Biochemist: The target is a HicB family antitoxin from Microbacterium sp.: MLVRVPIDHHNLYERKAEELGIPLGSWVTMQLAELYDLPIPEYIHEELAAAEQRRRADESRQELPMPRTA

The starting nanobody, numbered sequentially, is: QVQLQESGGGLVQAGGSLRLSCAVSGSVSNIATMGWYRQAPGKQREFVASISSSGNINYRDSVKGRFTISRDNAKNTVYLQMNSLKPEDTAVYYCNALLRGGRSRLLDNAYWGQGTQVTVSS

Where does it sit?

Structural biologist: On a mostly helical surface, including the target's loop from Asp37 to Pro41. Every swap is in the nanobody. All structures and binding effects here come from computation, not measurement.

Biochemist: The first step puts valine in place of Leu106 and glutamate in place of Asp108, in CDR3. Leu106 rests against target Trp27 and Gln31; Asp108 grazes Lys16 and Leu20. Could this cost some grip?

Structural biologist: No, the predicted grip stays about the same. Valine only brushes Gln31, while glutamate forms a salt bridge with Lys16, so loss and gain may cancel.

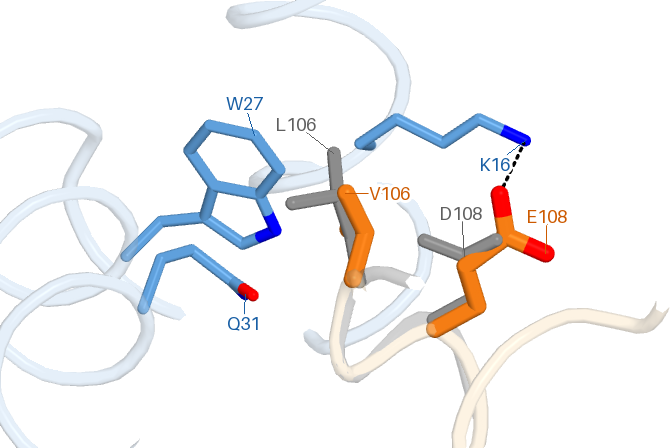
Positions 106 and 108 with target Lys16, Trp27 and Gln31; old side chains are gray, new ones orange, target residues blue. Dashes in these pictures mark polar contacts in a single prediction; the text goes by what most predictions agree on, which may be fewer bonds.

Biochemist: How does alanine in place of that lightly touching Asp108 affect thermodynamic favourability?

Structural biologist: It is essentially unaffected in the prediction. Alanine grazes target Leu20, and binder Thr33 and Asn56 lose contacts. The acid seems dispensable.

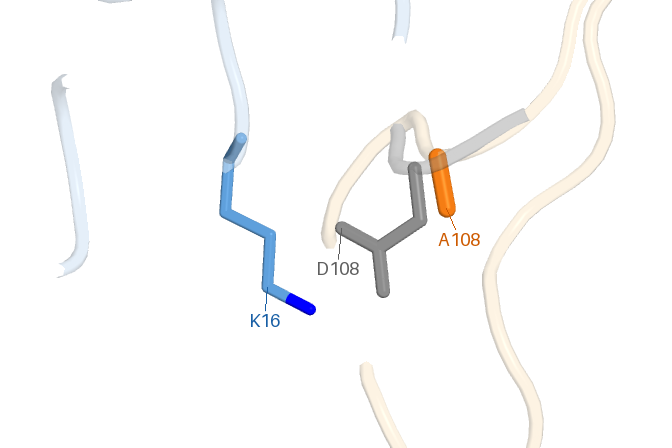
Alanine replacing Asp108, with target Lys16.

Biochemist: Any binding penalty from proline in place of Ala110, which brushes target Leu20?

Structural biologist: Yes, a predicted penalty, with no reliable pose. Proline may constrain CDR3's backbone unfavourably.

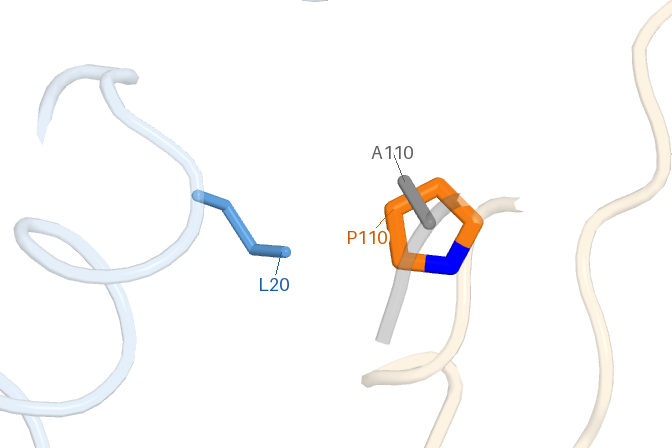
Proline replacing Ala110, with target Leu20.

Biochemist: In CDR2, Ser52 skims target Glu34 and Asp37. Could leucine in its place cost grip?

Structural biologist: Yes, the modelled grip loosens. Leucine presses on both acids, and binder Asn56 loses its packing on Pro39. A greasy group probably suits those charges poorly.

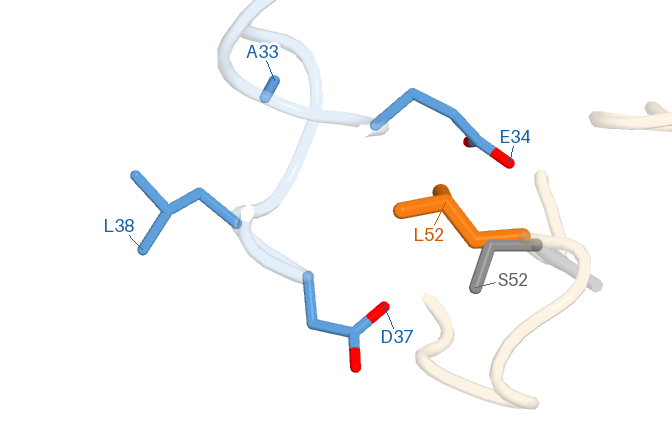
Leucine replacing Ser52, with target Glu34 and Asp37.

Biochemist: CDR3's Arg100 forms a salt bridge with target Glu34. What does lysine in its place do to favourability?

Structural biologist: It is predicted to go up, making this the baseline. Lysine keeps the bridge and also lies against Glu34, although binder Thr33 loses its hydrogen bond there. The slimmer side chain may fit better.

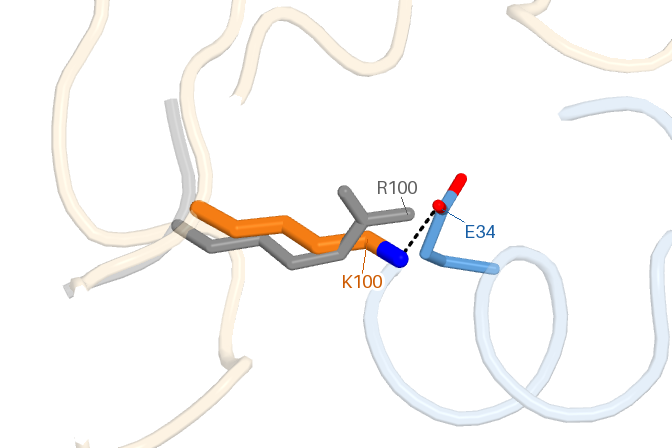
Lysine replacing Arg100, with target Glu34.

Biochemist: Any penalty from lysine in place of CDR1's Ala32 and tryptophan in place of CDR3's Asn109? The originals graze target Glu34 and Leu20, respectively.

Structural biologist: Yes, a large predicted one, and the pose is uncertain. Either bulkier residue might crowd the interface.

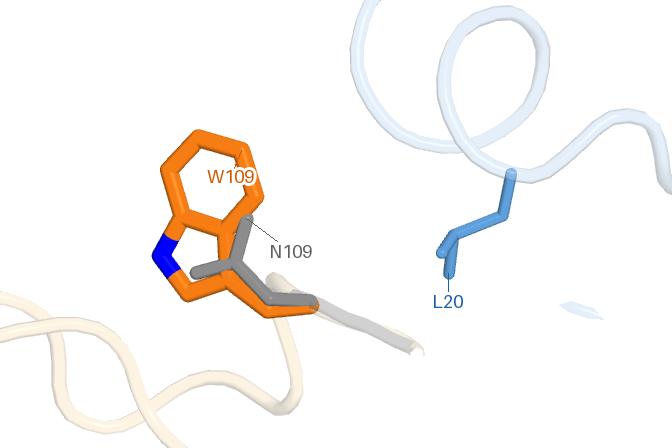
Tryptophan replacing Asn109, with target Leu20.

Biochemist: Next comes valine in place of Thr33 and histidine in place of Leu107. Thr33 brushes target Glu34, Ile40 and His45; Leu107 packs against Met30 and Glu34, its backbone hydrogen-bonding to Gln31. Could grip suffer?

Structural biologist: Yes, the computed grip loosens greatly, without a trustworthy pose. Polar histidine may suit Met30 poorly, but the swaps can't be separated.

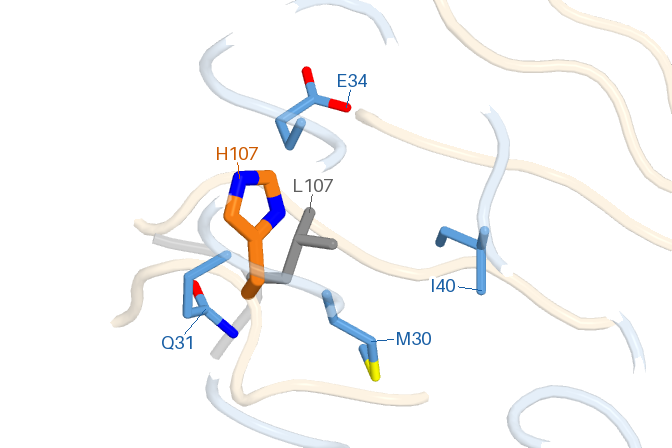
Histidine replacing Leu107, with target Met30, Gln31 and Glu34.

Biochemist: How does favourability respond to valine in place of Ser52, which now just skims target Asp37?

Structural biologist: It is predicted to go down. Valine skims Asp37 too, so contacts don't explain it. Given leucine's result, this position may prefer something small and polar.

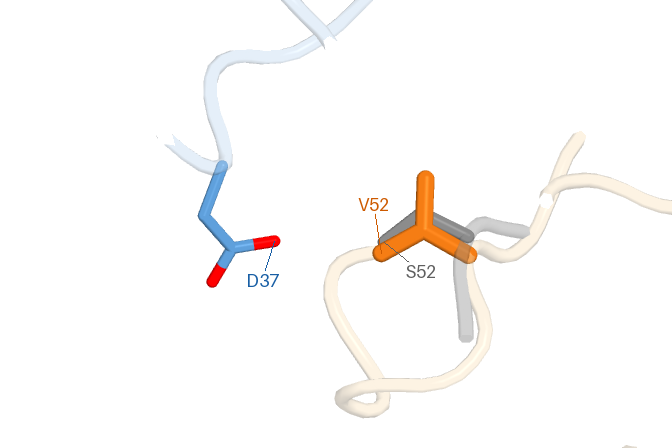
Valine replacing Ser52, with target Asp37.

Biochemist: Any penalty from asparagine in place of Leu107, which lies against target Met30 and Glu34?

Structural biologist: Yes, a modelled penalty. Asparagine makes no lasting contact, and binder Leu106 leaves Trp27 and Gln31, although Asn109 gains Lys16 and Thr33 gains Ile40. A hydrophobic residue at 107 probably anchors the loop.

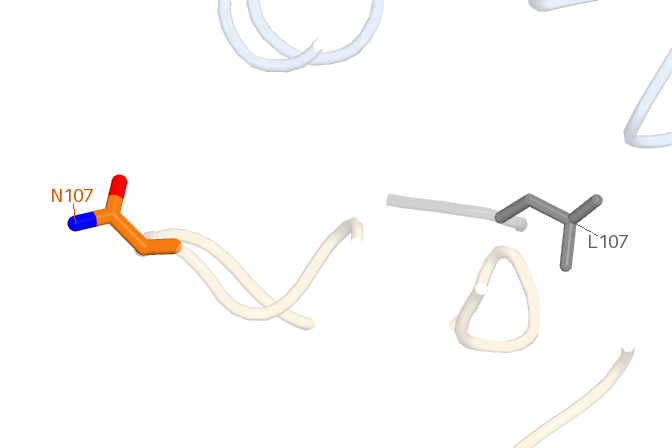
Asparagine replacing Leu107, with the old binder overlaid on the new pose and no target residue near enough to draw.

Biochemist: Could alanine in place of Asp108, with valine in place of Ala110, cost grip? Both originals graze target Leu20, and Asp108 also Lys16.

Structural biologist: No, the predicted grip tightens, and both join the baseline. Each brushes Leu20, and valine also reaches Leu48. Ala108 alone was neutral on the earlier baseline, so valine's hydrophobic bulk is the likelier cause.

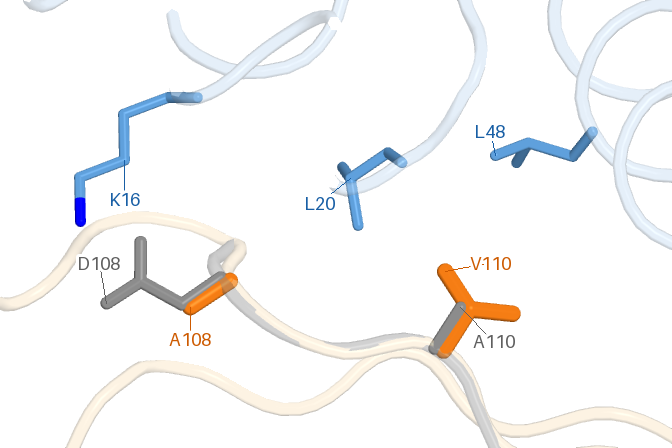
Alanine replacing Asp108 and valine replacing Ala110, with target Lys16, Leu20 and Leu48.

Biochemist: Ala32 grazes target Glu34, and CDR2's Ser54 hydrogen-bonds to Asp37. How is favourability affected by asparagine in place of Ala32 and leucine in place of Ser54?

Structural biologist: It drops steeply in the prediction. Asparagine hydrogen-bonds to Glu34, while leucine merely leans on Asp37. Depriving that acid of a polar partner may hurt, though either swap could be responsible.

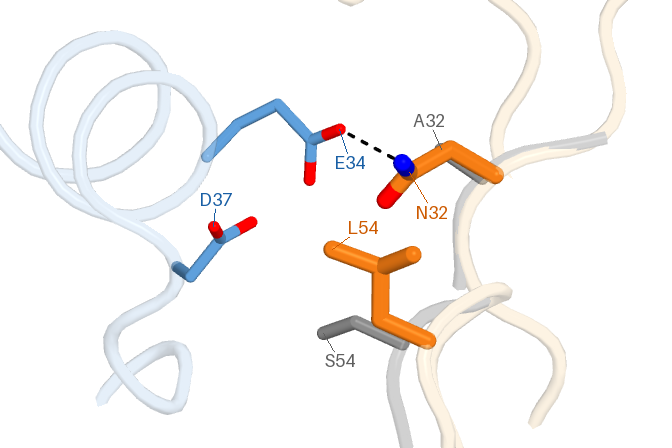
Asparagine replacing Ala32 and leucine replacing Ser54, with target Glu34 and Asp37.

Biochemist: Any penalty from valine in place of Lys100, the salt-bridge partner of target Glu34?

Structural biologist: Yes, a computed penalty. Valine loses touch with the target, suggesting this position needs reach and positive charge.

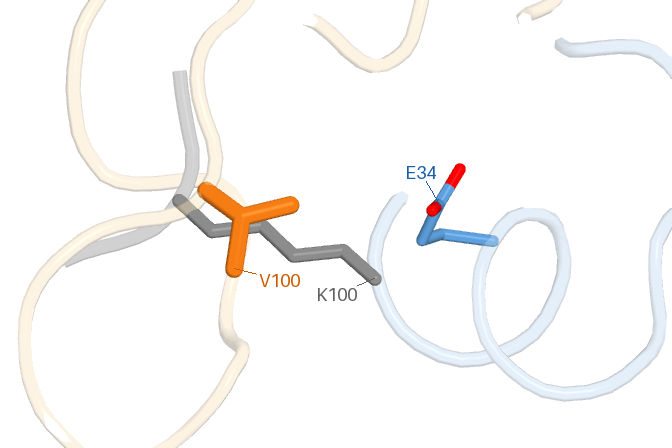
Valine replacing Lys100, with target Glu34.

Biochemist: Ser54 and Asn56 both hydrogen-bond to target Asp37. Could arginine in place of Ser54 and valine in place of Asn56 cost grip?

Structural biologist: No, the modelled grip tightens, giving a new baseline. Arginine lies along Asp37 and forms a salt bridge, while valine packs against Asp37 and Pro39. Charge pairing and hydrophobic contact could both contribute.

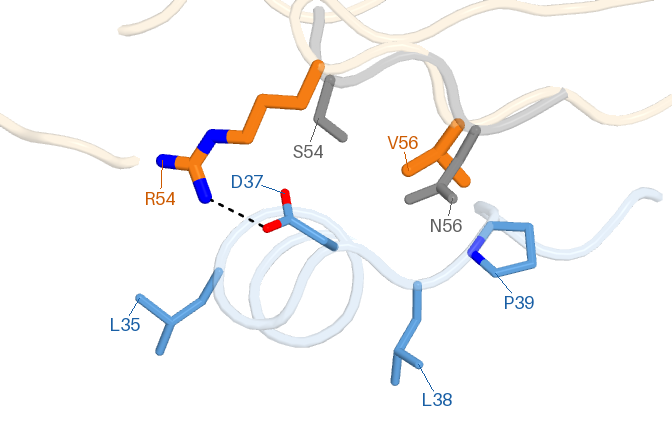
Arginine replacing Ser54 and valine replacing Asn56, with target Asp37 and Pro39.

Biochemist: In CDR3, Leu98 rests on target Leu48, while Arg105 has no persistent contact. What happens to favourability with alanine in place of Leu98 and serine in place of Arg105?

Structural biologist: It is predicted to fall sharply. Neither newcomer holds a contact, though binder Thr33 gains Ile40. Lost packing between the leucines is the likelier cause, but isn't isolated.

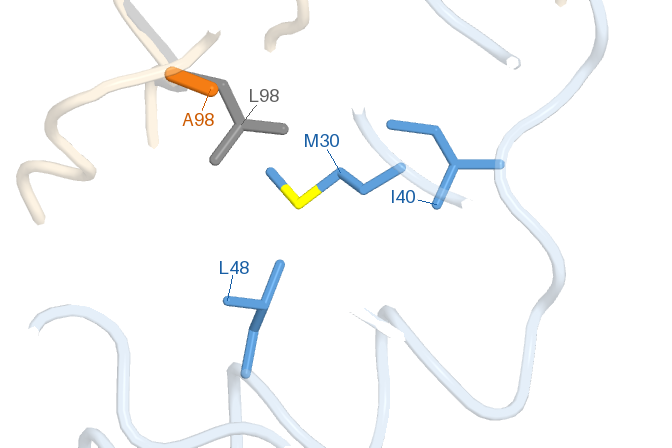
Alanine replacing Leu98, with target Met30, Ile40 and Leu48.

Biochemist: Any penalty from lysine in place of Arg54, now paired with target Asp37?

Structural biologist: None predicted, and no bonus either. Lysine keeps the packing and salt bridge, so either base seems to serve. Arginine stays.

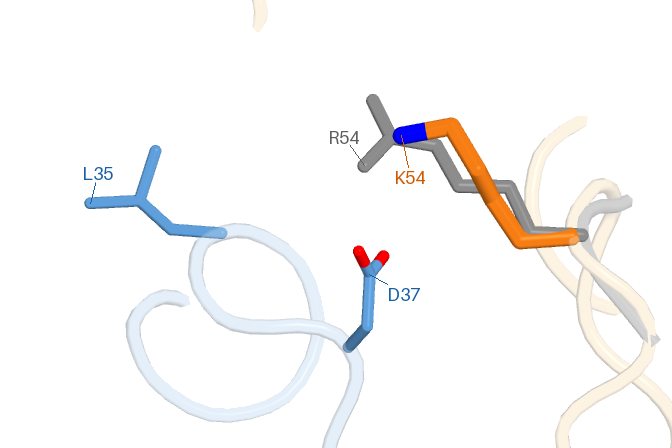
Lysine replacing Arg54, with target Leu35 and Asp37.

Biochemist: Could aspartate in place of CDR2's Ser50 and leucine in place of Val110 cost grip? Ser50 hydrogen-bonds to target His45; Val110 brushes Leu20 and Leu48.

Structural biologist: Yes, the predicted grip loosens. Aspartate keeps the bond and leucine packs against Leu48, but binder Gln39, Asn58 and Arg60 lose polar links to Gln53, Ile40 and Glu46. Either larger residue might nudge the nanobody out of position.

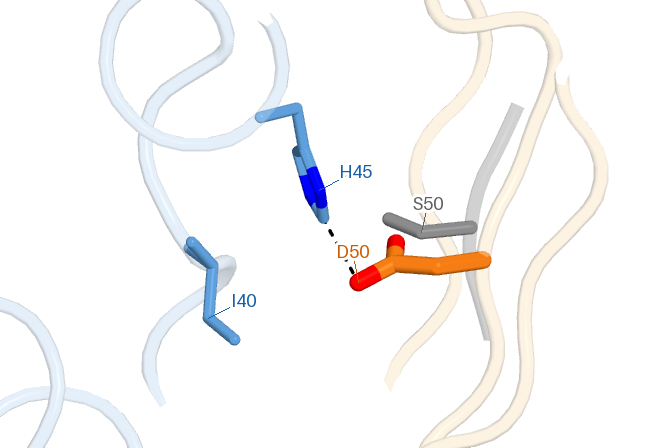
Aspartate replacing Ser50, with target Ile40 and His45.

Biochemist: How is favourability affected by asparagine in place of Gly101 and isoleucine in place of Leu107? Gly101 has no stable contact; Leu107 holds target Met30, Gln31 and Glu34.

Structural biologist: It goes up in the prediction, and both enter the baseline. Isoleucine keeps those contacts, asparagine adds none, and binder Ala32 settles against Glu34. The contacts don't reveal which swap helps.

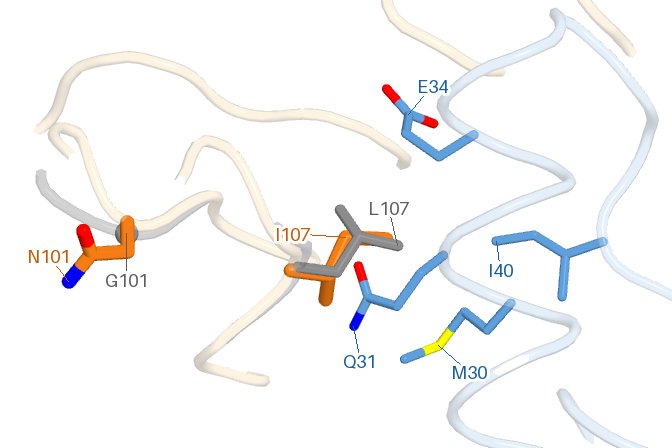
Asparagine replacing Gly101 and isoleucine replacing Leu107, with target Met30, Gln31 and Glu34.

Biochemist: Any penalty from phenylalanine in place of Leu106, which sits against target Trp27 and Gln31?

Structural biologist: Yes, a predicted penalty. The ring only grazes those two and Lys16. Since smaller valine was tolerated alongside Glu108, the trouble may be bulk.

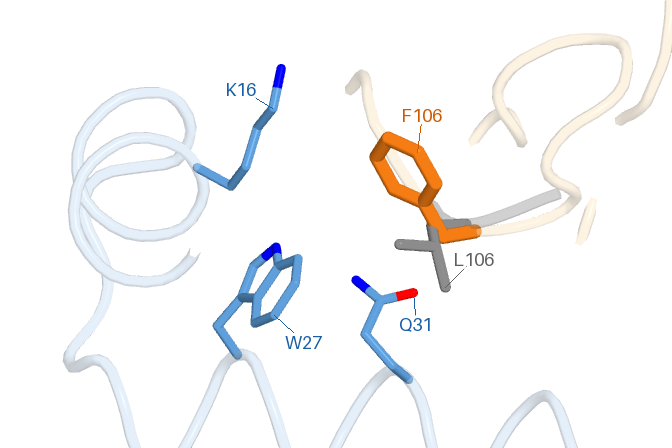
Phenylalanine replacing Leu106, with target Lys16, Trp27 and Gln31.

Biochemist: Which design is best overall?

Structural biologist: The one carrying Arg54, Val56, Lys100, Asn101, Ile107, Ala108 and Val110, predicted to bind far better than the start, with a confidently modelled interface: QVQLQESGGGLVQAGGSLRLSCAVSGSVSNIATMGWYRQAPGKQREFVASISSRGVINYRDSVKGRFTISRDNAKNTVYLQMNSLKPEDTAVYYCNALLKNGRSRLIANVYWGQGTQVTVSS

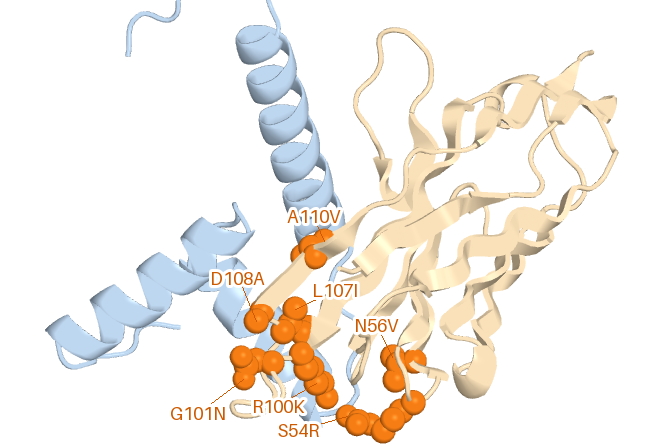
The final complex, target pale blue and binder pale orange, with changed side chains as orange spheres.

Biochemist: So what does this target want?

Structural biologist: The predictions favor positive charges facing its acids: lysine at binder position 100 for Glu34, and arginine or lysine at 54 for Asp37. They favor aliphatic side chains at 98 against target Leu48, 107 against Met30, 106 against Trp27 and 56 against Pro39, with valine at 110. Binder Tyr37, Phe47, Ser50 and Trp112 cover the target helix bearing His45 and Leu48, while Arg60 pairs with its Glu46; of these, only Ser50 was varied.

They disfavor hydrophobic residues at 52, valine at 100, phenylalanine at 106, polar residues at 107 and proline at 110. Enlarging Ala32 also looks risky, though that evidence comes only from paired swaps.